Changing a minibinder against an Aha1-like domain

The target is a bacterial protein with an Activator of Hsp90 ATPase homologue 1/2-like C-terminal domain, and the sequence here may cover only that domain. Its binding site combines helices, strands and loops, with many aromatic side chains alongside charged ones.

Target sequence: MKKTLHFTTSIDAPRERVWSVMLGPGTYDQWTAPFCEGSRFEGGWNPGDRIRFLTPTGEGMVAEIAESRPGEFVSIRHLGEIKDGVEDTTSENVRAWAPAYENYTFTAAGGETRVQVDVDTLPHYEQFMQDTFPKALARLKELCEARGA

The starting design is a helical minibinder of 93 residues: MGAAYLFIRILDDVLEDGEEHIRKKRGKPLSDKEREALQFAVSGAVTAGWEDFQAHYLEDPKLKQRQFKEKRRVRAIELADEVVKELAALGLN

Every structure and binding outcome here comes from computation rather than experiment.

In the starting model, the binder's M1 lies among target M22, L23, W31, W45 and Y104. The binder's first helix meets target F35, M61, Y125 and F128, while its second runs past target H124, Q127 and F128. Each mutant is made from and compared with the reference, the best design so far, which at first is the starting design. Changes always name binder residues.

True or false: Y5F+D12Y+R35H is predicted to bind less tightly than the reference.

Result: False; predicted binding is roughly equal, and the reference stays. Without its hydroxyl, binder residue 5 loses a hydrogen bond to the backbone of target D120 and lies against target T55, E59, G60 and M61. Binder Y12 still hydrogen-bonds to target Y125 and removes a negative charge near target E81, while R35H gives up a hydrogen bond to target N93. The pose shifts, and gains may offset losses.

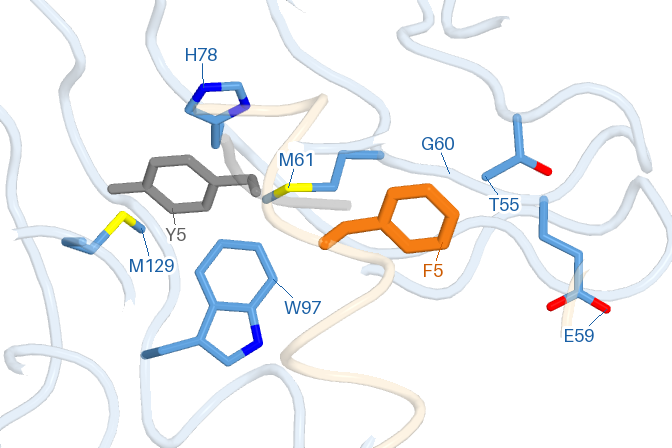
Y5F near target T55, E59, G60 and M61, with the old side chain gray, the new one orange and target residues blue. Here and below, any dashes link polar atoms that lie close in one sampled model; the text follows the consensus of the predictions, so the two can differ.

Could G2Y+F7K+L11E boost the binder's predicted affinity?

Result: No, it likely reduces binding greatly. In the reference, the backbone of binder G2 hydrogen-bonds to target E102, binder F7 rests against target Y125 and F128, and binder L11 also meets that tyrosine. The mutant cannot be placed reliably on the target. Tyrosine may be too large for the glycine's space, and charges probably suit the aromatic surface poorly, but these effects cannot be separated.

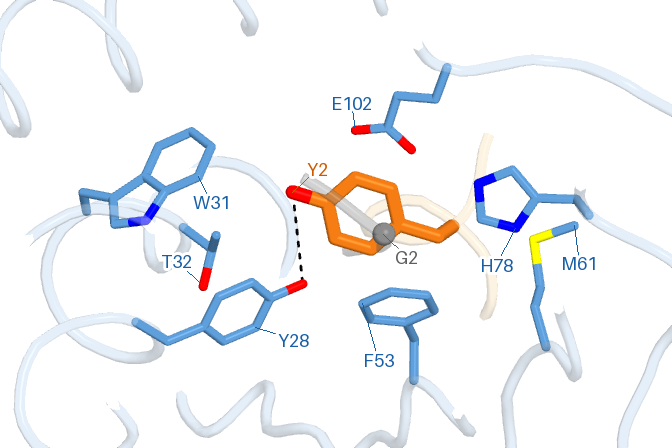
G2Y with target Y28, W31, F53 and E102.

Tighter or looser predicted binding after M1V+A3D+D12V+W50V?

Result: Much looser, by prediction, with no dependable model of the complex. The old contacts suggest several causes. Valine has less reach than binder M1, aspartate at position 3 brings a charge beside target T32 and F35, and valine at 12 cannot keep the hydrogen bond to target Y125. W50V also removes a broad ring from target F35 and F128.

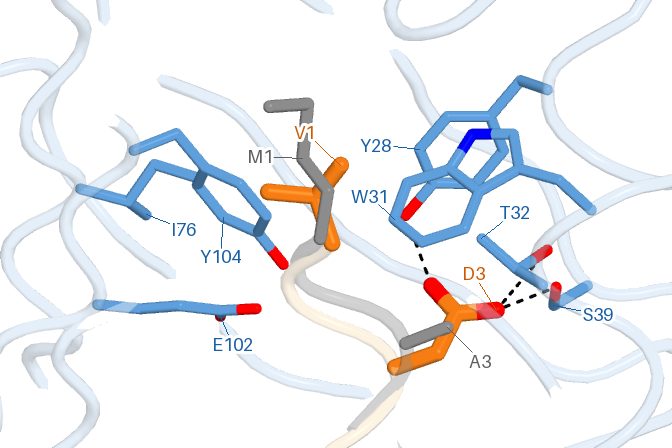
M1V and A3D with target Y28, W31, T32 and Y104.

True or false: I8F is expected to weaken binding.

Result: False; modelled binding is about the same, so the change is not kept. In the binder's first helix, I8 touches target Y125, and the larger phenylalanine also reaches target M129. Contacts disappear elsewhere, including the salt bridge from binder R9 to target E81, which may cancel any benefit.

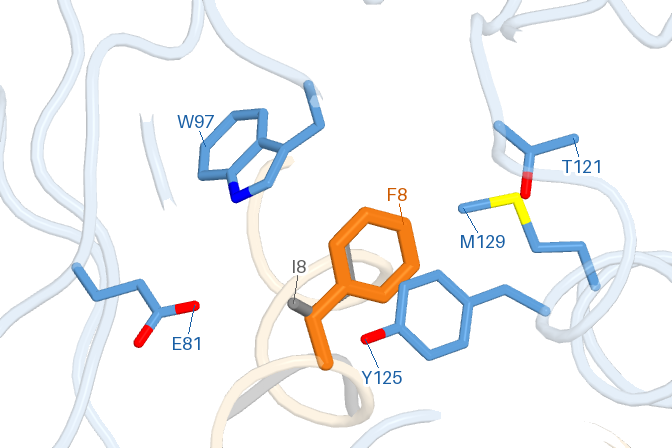
I8F with target W97, Y125 and M129.

Could M1D strengthen binding in the model?

Result: No, it likely weakens binding. The aspartate stays among target W31, W45 and Y104 and hydrogen-bonds to target Y28, but loses methionine's contacts with target M22 and L23. Moving a charge out of water into a largely nonpolar pocket is costly, and the hydrogen bond probably does not repay that cost.

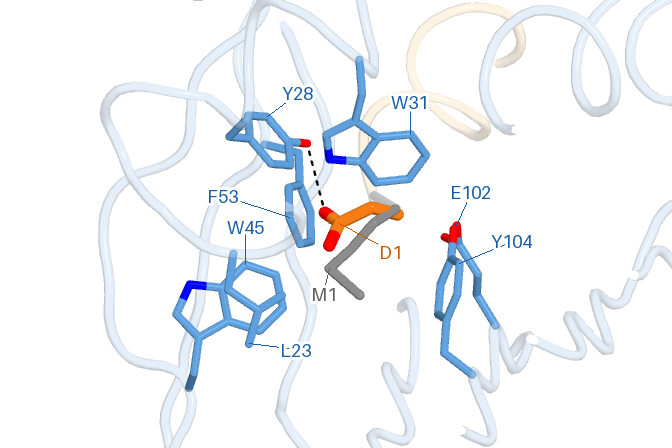
M1D among target L23, Y28, W31, W45 and Y104.

Is modelled binding tighter or looser after L11A+V14S+T47I+I77F?

Result: Tighter in the model, and this mutant becomes the reference. In the binder's second helix, I47 meets target Q127 and F128 as threonine did, but offers a wholly nonpolar side chain that may suit the phenylalanine better. Binder A11 only grazes target Y125, where leucine sat against it, and binder I8 gains contact with target M61. Binder positions 14 and 77 have no consistent target contact before or after. No single change can take the credit.

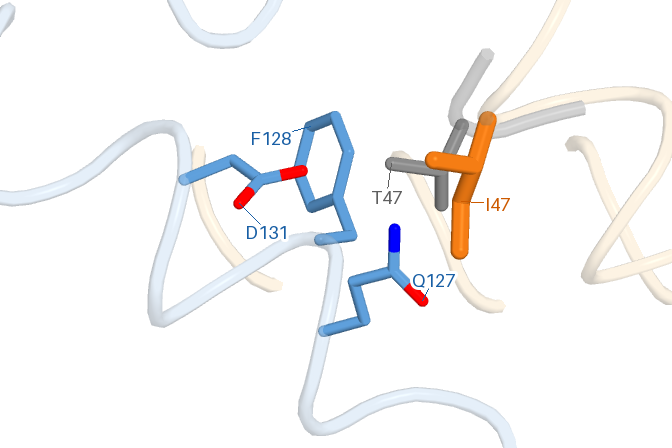
T47I beside target Q127, F128 and D131.

True or false: the K85E mutant has lower computed affinity than the reference.

Result: False; computed affinity is roughly equal, and the reference is unchanged. Position 85, in the binder's third helix, makes no lasting target contact as either lysine or glutamate, which may be why reversing its charge matters little here.

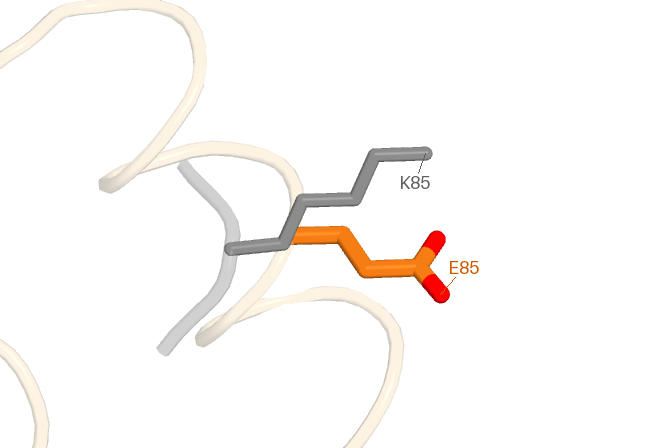
K85E, with no target residue close enough to draw.

Could D52E raise the predicted affinity?

Result: No, it likely lowers affinity. The change lengthens an acidic side chain in the binder's second helix, and neither version engages the target steadily. Elsewhere, binder I8 loses target M61 and binder D12 loses its hydrogen bond to target Y125, while binder M1 and S43 gain contacts. Nothing at position 52 itself explains the decline.

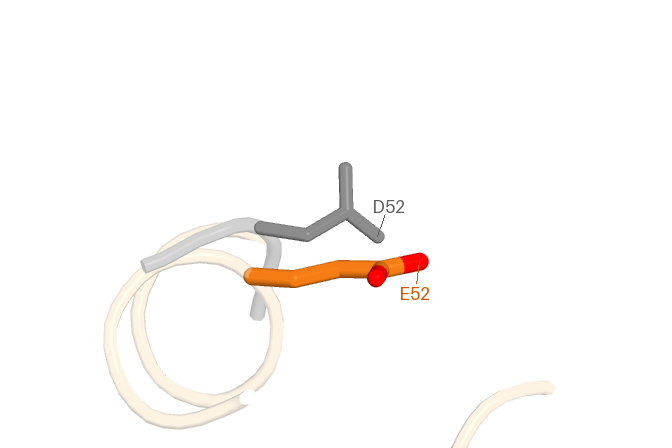
D52E, with the old binder laid onto the new pose and no target residue near enough to show.

Should we expect tighter or looser binding after I8M?

Result: Neither, really; predicted binding stays level and the change is set aside. Methionine keeps isoleucine's contacts with target W97 and Y125 but loses target M61. Together with I8F, this suggests that binder position 8 accepts nonpolar side chains of several shapes.

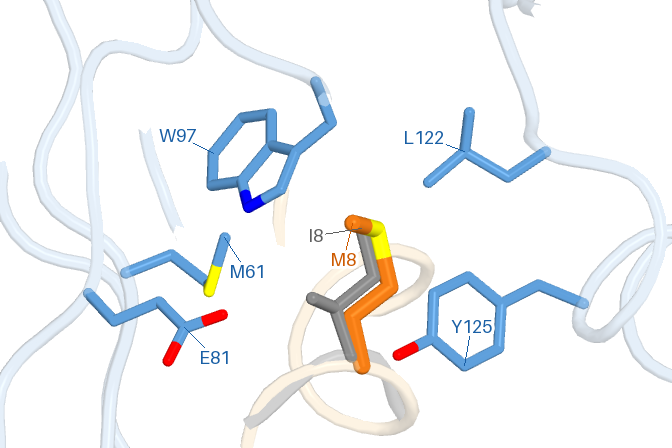
I8M with target M61, W97 and Y125.

True or false: Q65Y loosens binding in the model.

Result: False; modelled binding is much the same, so the reference stands. From the binder's third helix, Q65 touches target P56, and tyrosine spreads further across target C36, T55 and T57. Binder K69 gains a hydrogen bond to target T57, while binder D12 loses its bond to target Y125. A wider footprint need not mean higher predicted affinity.

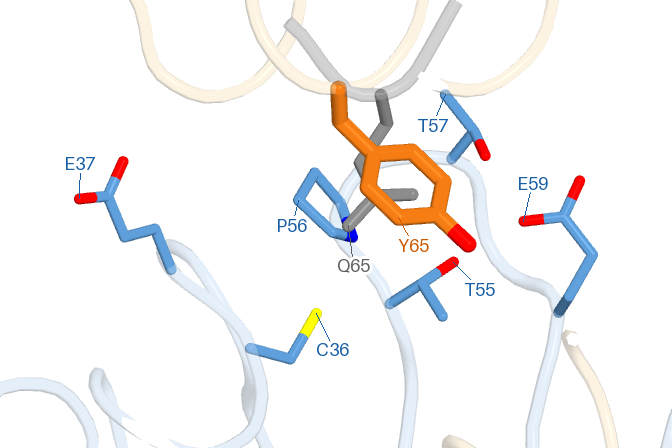
Q65Y beside target C36, T55, P56 and T57.

Could Q54M improve computed binding?

Result: No, it likely reduces binding. In the reference, Q54 of the binder's second helix hydrogen-bonds to the backbone of target A33. Methionine lacks the amide for that bond and only brushes target C36, and binder I8 also loses target M61. A polar partner for the target's backbone seems more useful here than extra nonpolar surface.

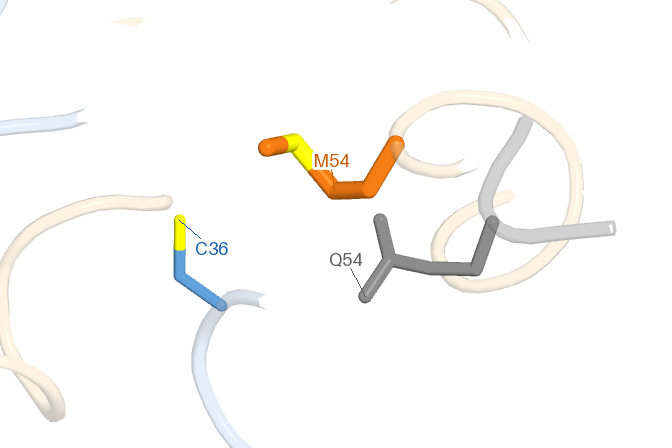
Q54M near target C36, with the old binder laid onto the new pose.

Tighter or looser computed binding after M1F+G2S+Q39T?

Result: Far looser, as computed, and no trustworthy bound arrangement emerges. In the reference, binder M1 occupies the aromatic pocket, G2 bonds through its backbone to target E102, and binder Q39 hydrogen-bonds to target H124. A rigid ring followed by serine may crowd the pocket, and the shorter threonine may not reach the histidine. Any of these could be responsible.

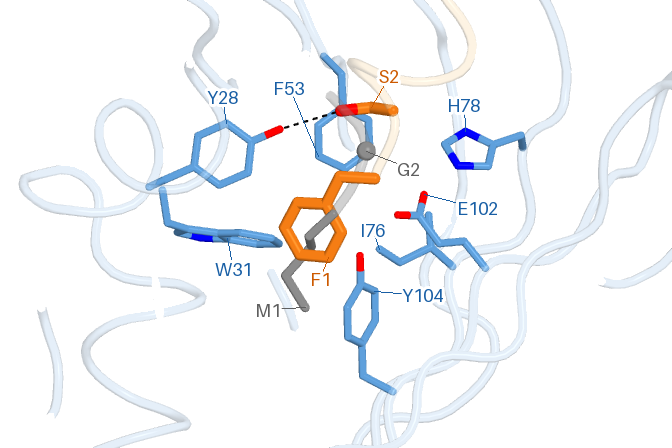
M1F and G2S with target Y28, W31, E102 and Y104.

True or false: L15I+E16R+K85E is predicted to hold the target less tightly than the reference does.

Result: False; it is predicted to bind more tightly and becomes the reference. E16R removes a salt bridge to target K83, and the arginine finds no steady partner. Binder residue 15 trades a faint contact with target N93 for one with target H124, and binder residue 85 stays out of contact. The pose shifts: binder M1 leaves target M22 and L23 and meets target H78, while binder A4 gains target F128 and M129. This reseating may explain the gain. K85E alone was neutral, which points toward the other changes or the combination.

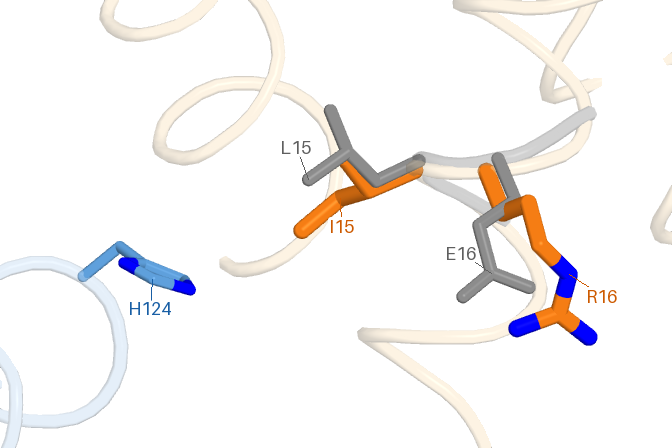
E16R and L15I with target H124, the old binder laid onto the new pose.

Could A11L+I15L+I47T+E85K boost modelled affinity?

Result: No, it likely reduces binding sharply, although every change restores a starting residue. Binder L11 regains fuller contact with target Y125, but binder T47 only skims target F128 and D131, where isoleucine lay against target Q127 and F128. Binder L15 and K85 have no stable target partners. The pose moves, and binder A4 loses target F128. Poorer coverage of that ring is a plausible cause, though position 47 is again not tested alone.

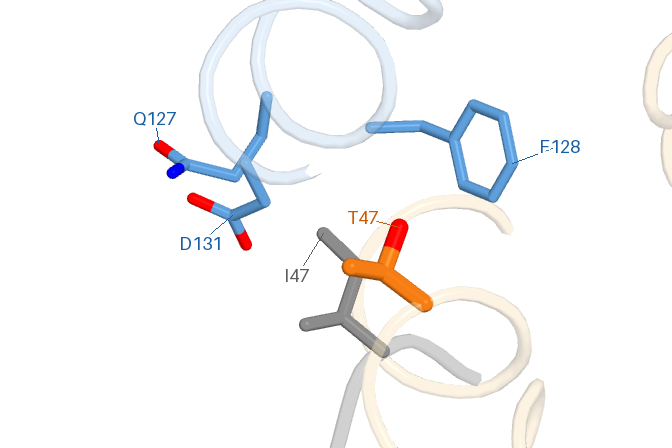
I47T beside target Q127, F128 and D131.

Is predicted binding tighter or looser after R72F?

Result: Much tighter, by prediction, and this mutant becomes the reference. Neither arginine nor phenylalanine at this position in the binder's third helix contacts the target consistently. The gains appear in the second helix: binder W50 hydrogen-bonds to the backbone of target F35, and binder Q54 and Y57 settle against target C36. Binder M1 loses a backbone hydrogen bond to target E102. Phenylalanine may alter how the binder's helices sit together, but direct contacts do not explain the improvement.

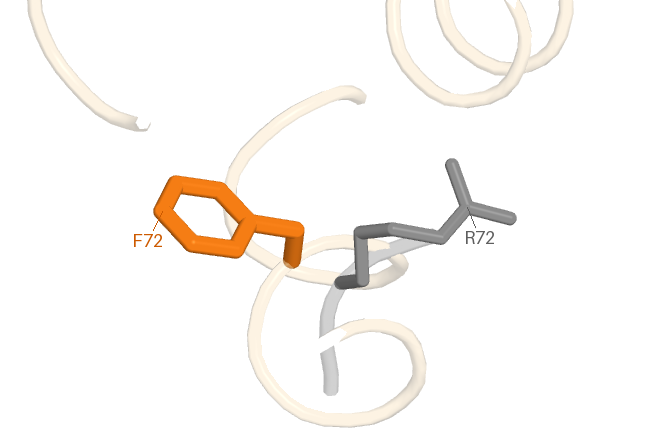
R72F, with no target residue close enough to draw.

True or false: A3F+L6I+I8F lowers the expected affinity.

Result: False; expected affinity is roughly equal, and the changes are not kept. Binder F3 retains alanine's contacts with target T32 and F35 and adds target E102 and F133. Binder residue 6 moves from target C36 to target T55 and E59. Binder F8 keeps target Y125 and adds target M129, which binder A4 loses. The extra bulk seems to be accommodated without net benefit.

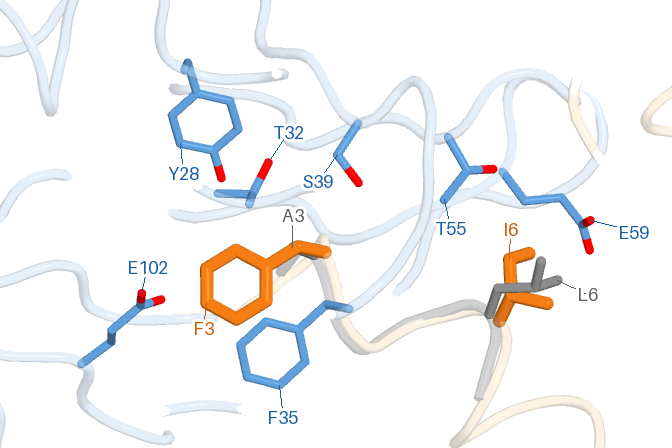
A3F and L6I with target T32, F35, T55, E59 and E102.

The best design overall is the R72F mutant, which carries L11A+V14S+L15I+E16R+T47I+R72F+I77F+K85E. It is predicted to bind far more tightly than the starting design, with a confidently modelled interface.

Final sequence: MGAAYLFIRIADDSIRDGEEHIRKKRGKPLSDKEREALQFAVSGAVIAGWEDFQAHYLEDPKLKQRQFKEKFRVRAFELADEVVEELAALGLN

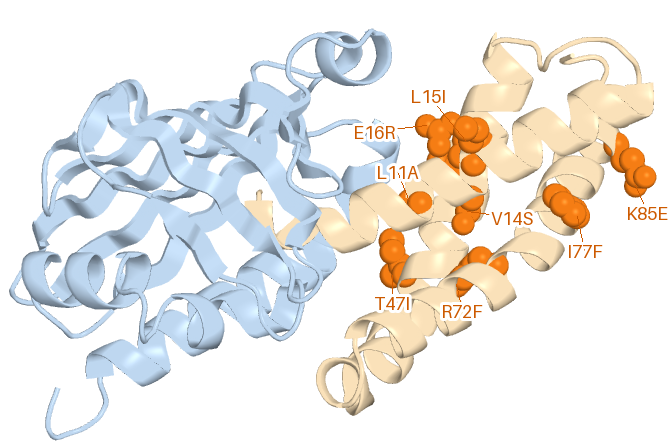
The whole final complex, with the target pale blue, the binder pale orange and side chains that differ from the start as orange spheres.

The predictions favor a binder whose N-terminus and first helix cover the target's aromatic surface with nonpolar side chains. Binder M1 ends up among target W31, F35, M129 and F133, followed by glycine and the small A3 and A4. Binder F7 meets target Y125 and F128, and position 8 accepts isoleucine, methionine or phenylalanine. Polar contacts accompany these, from binder Y5 and R9 to target E81 and from binder D12 to target Y125.

In the second helix, the favored designs place nonpolar I47 and W50 against target F128 and keep Q54 available to hydrogen-bond to the target's backbone. Phenylalanine is strongly favored over arginine at binder position 72, despite making no steady target contact. The predictions argue against aspartate at binder position 1, glutamate at 52 and methionine at 54. Less certainly, because the changes came in groups, they also argue against enlarging binder G2, putting charges at positions 3, 7 and 11, or shrinking the side chains that cover target F128.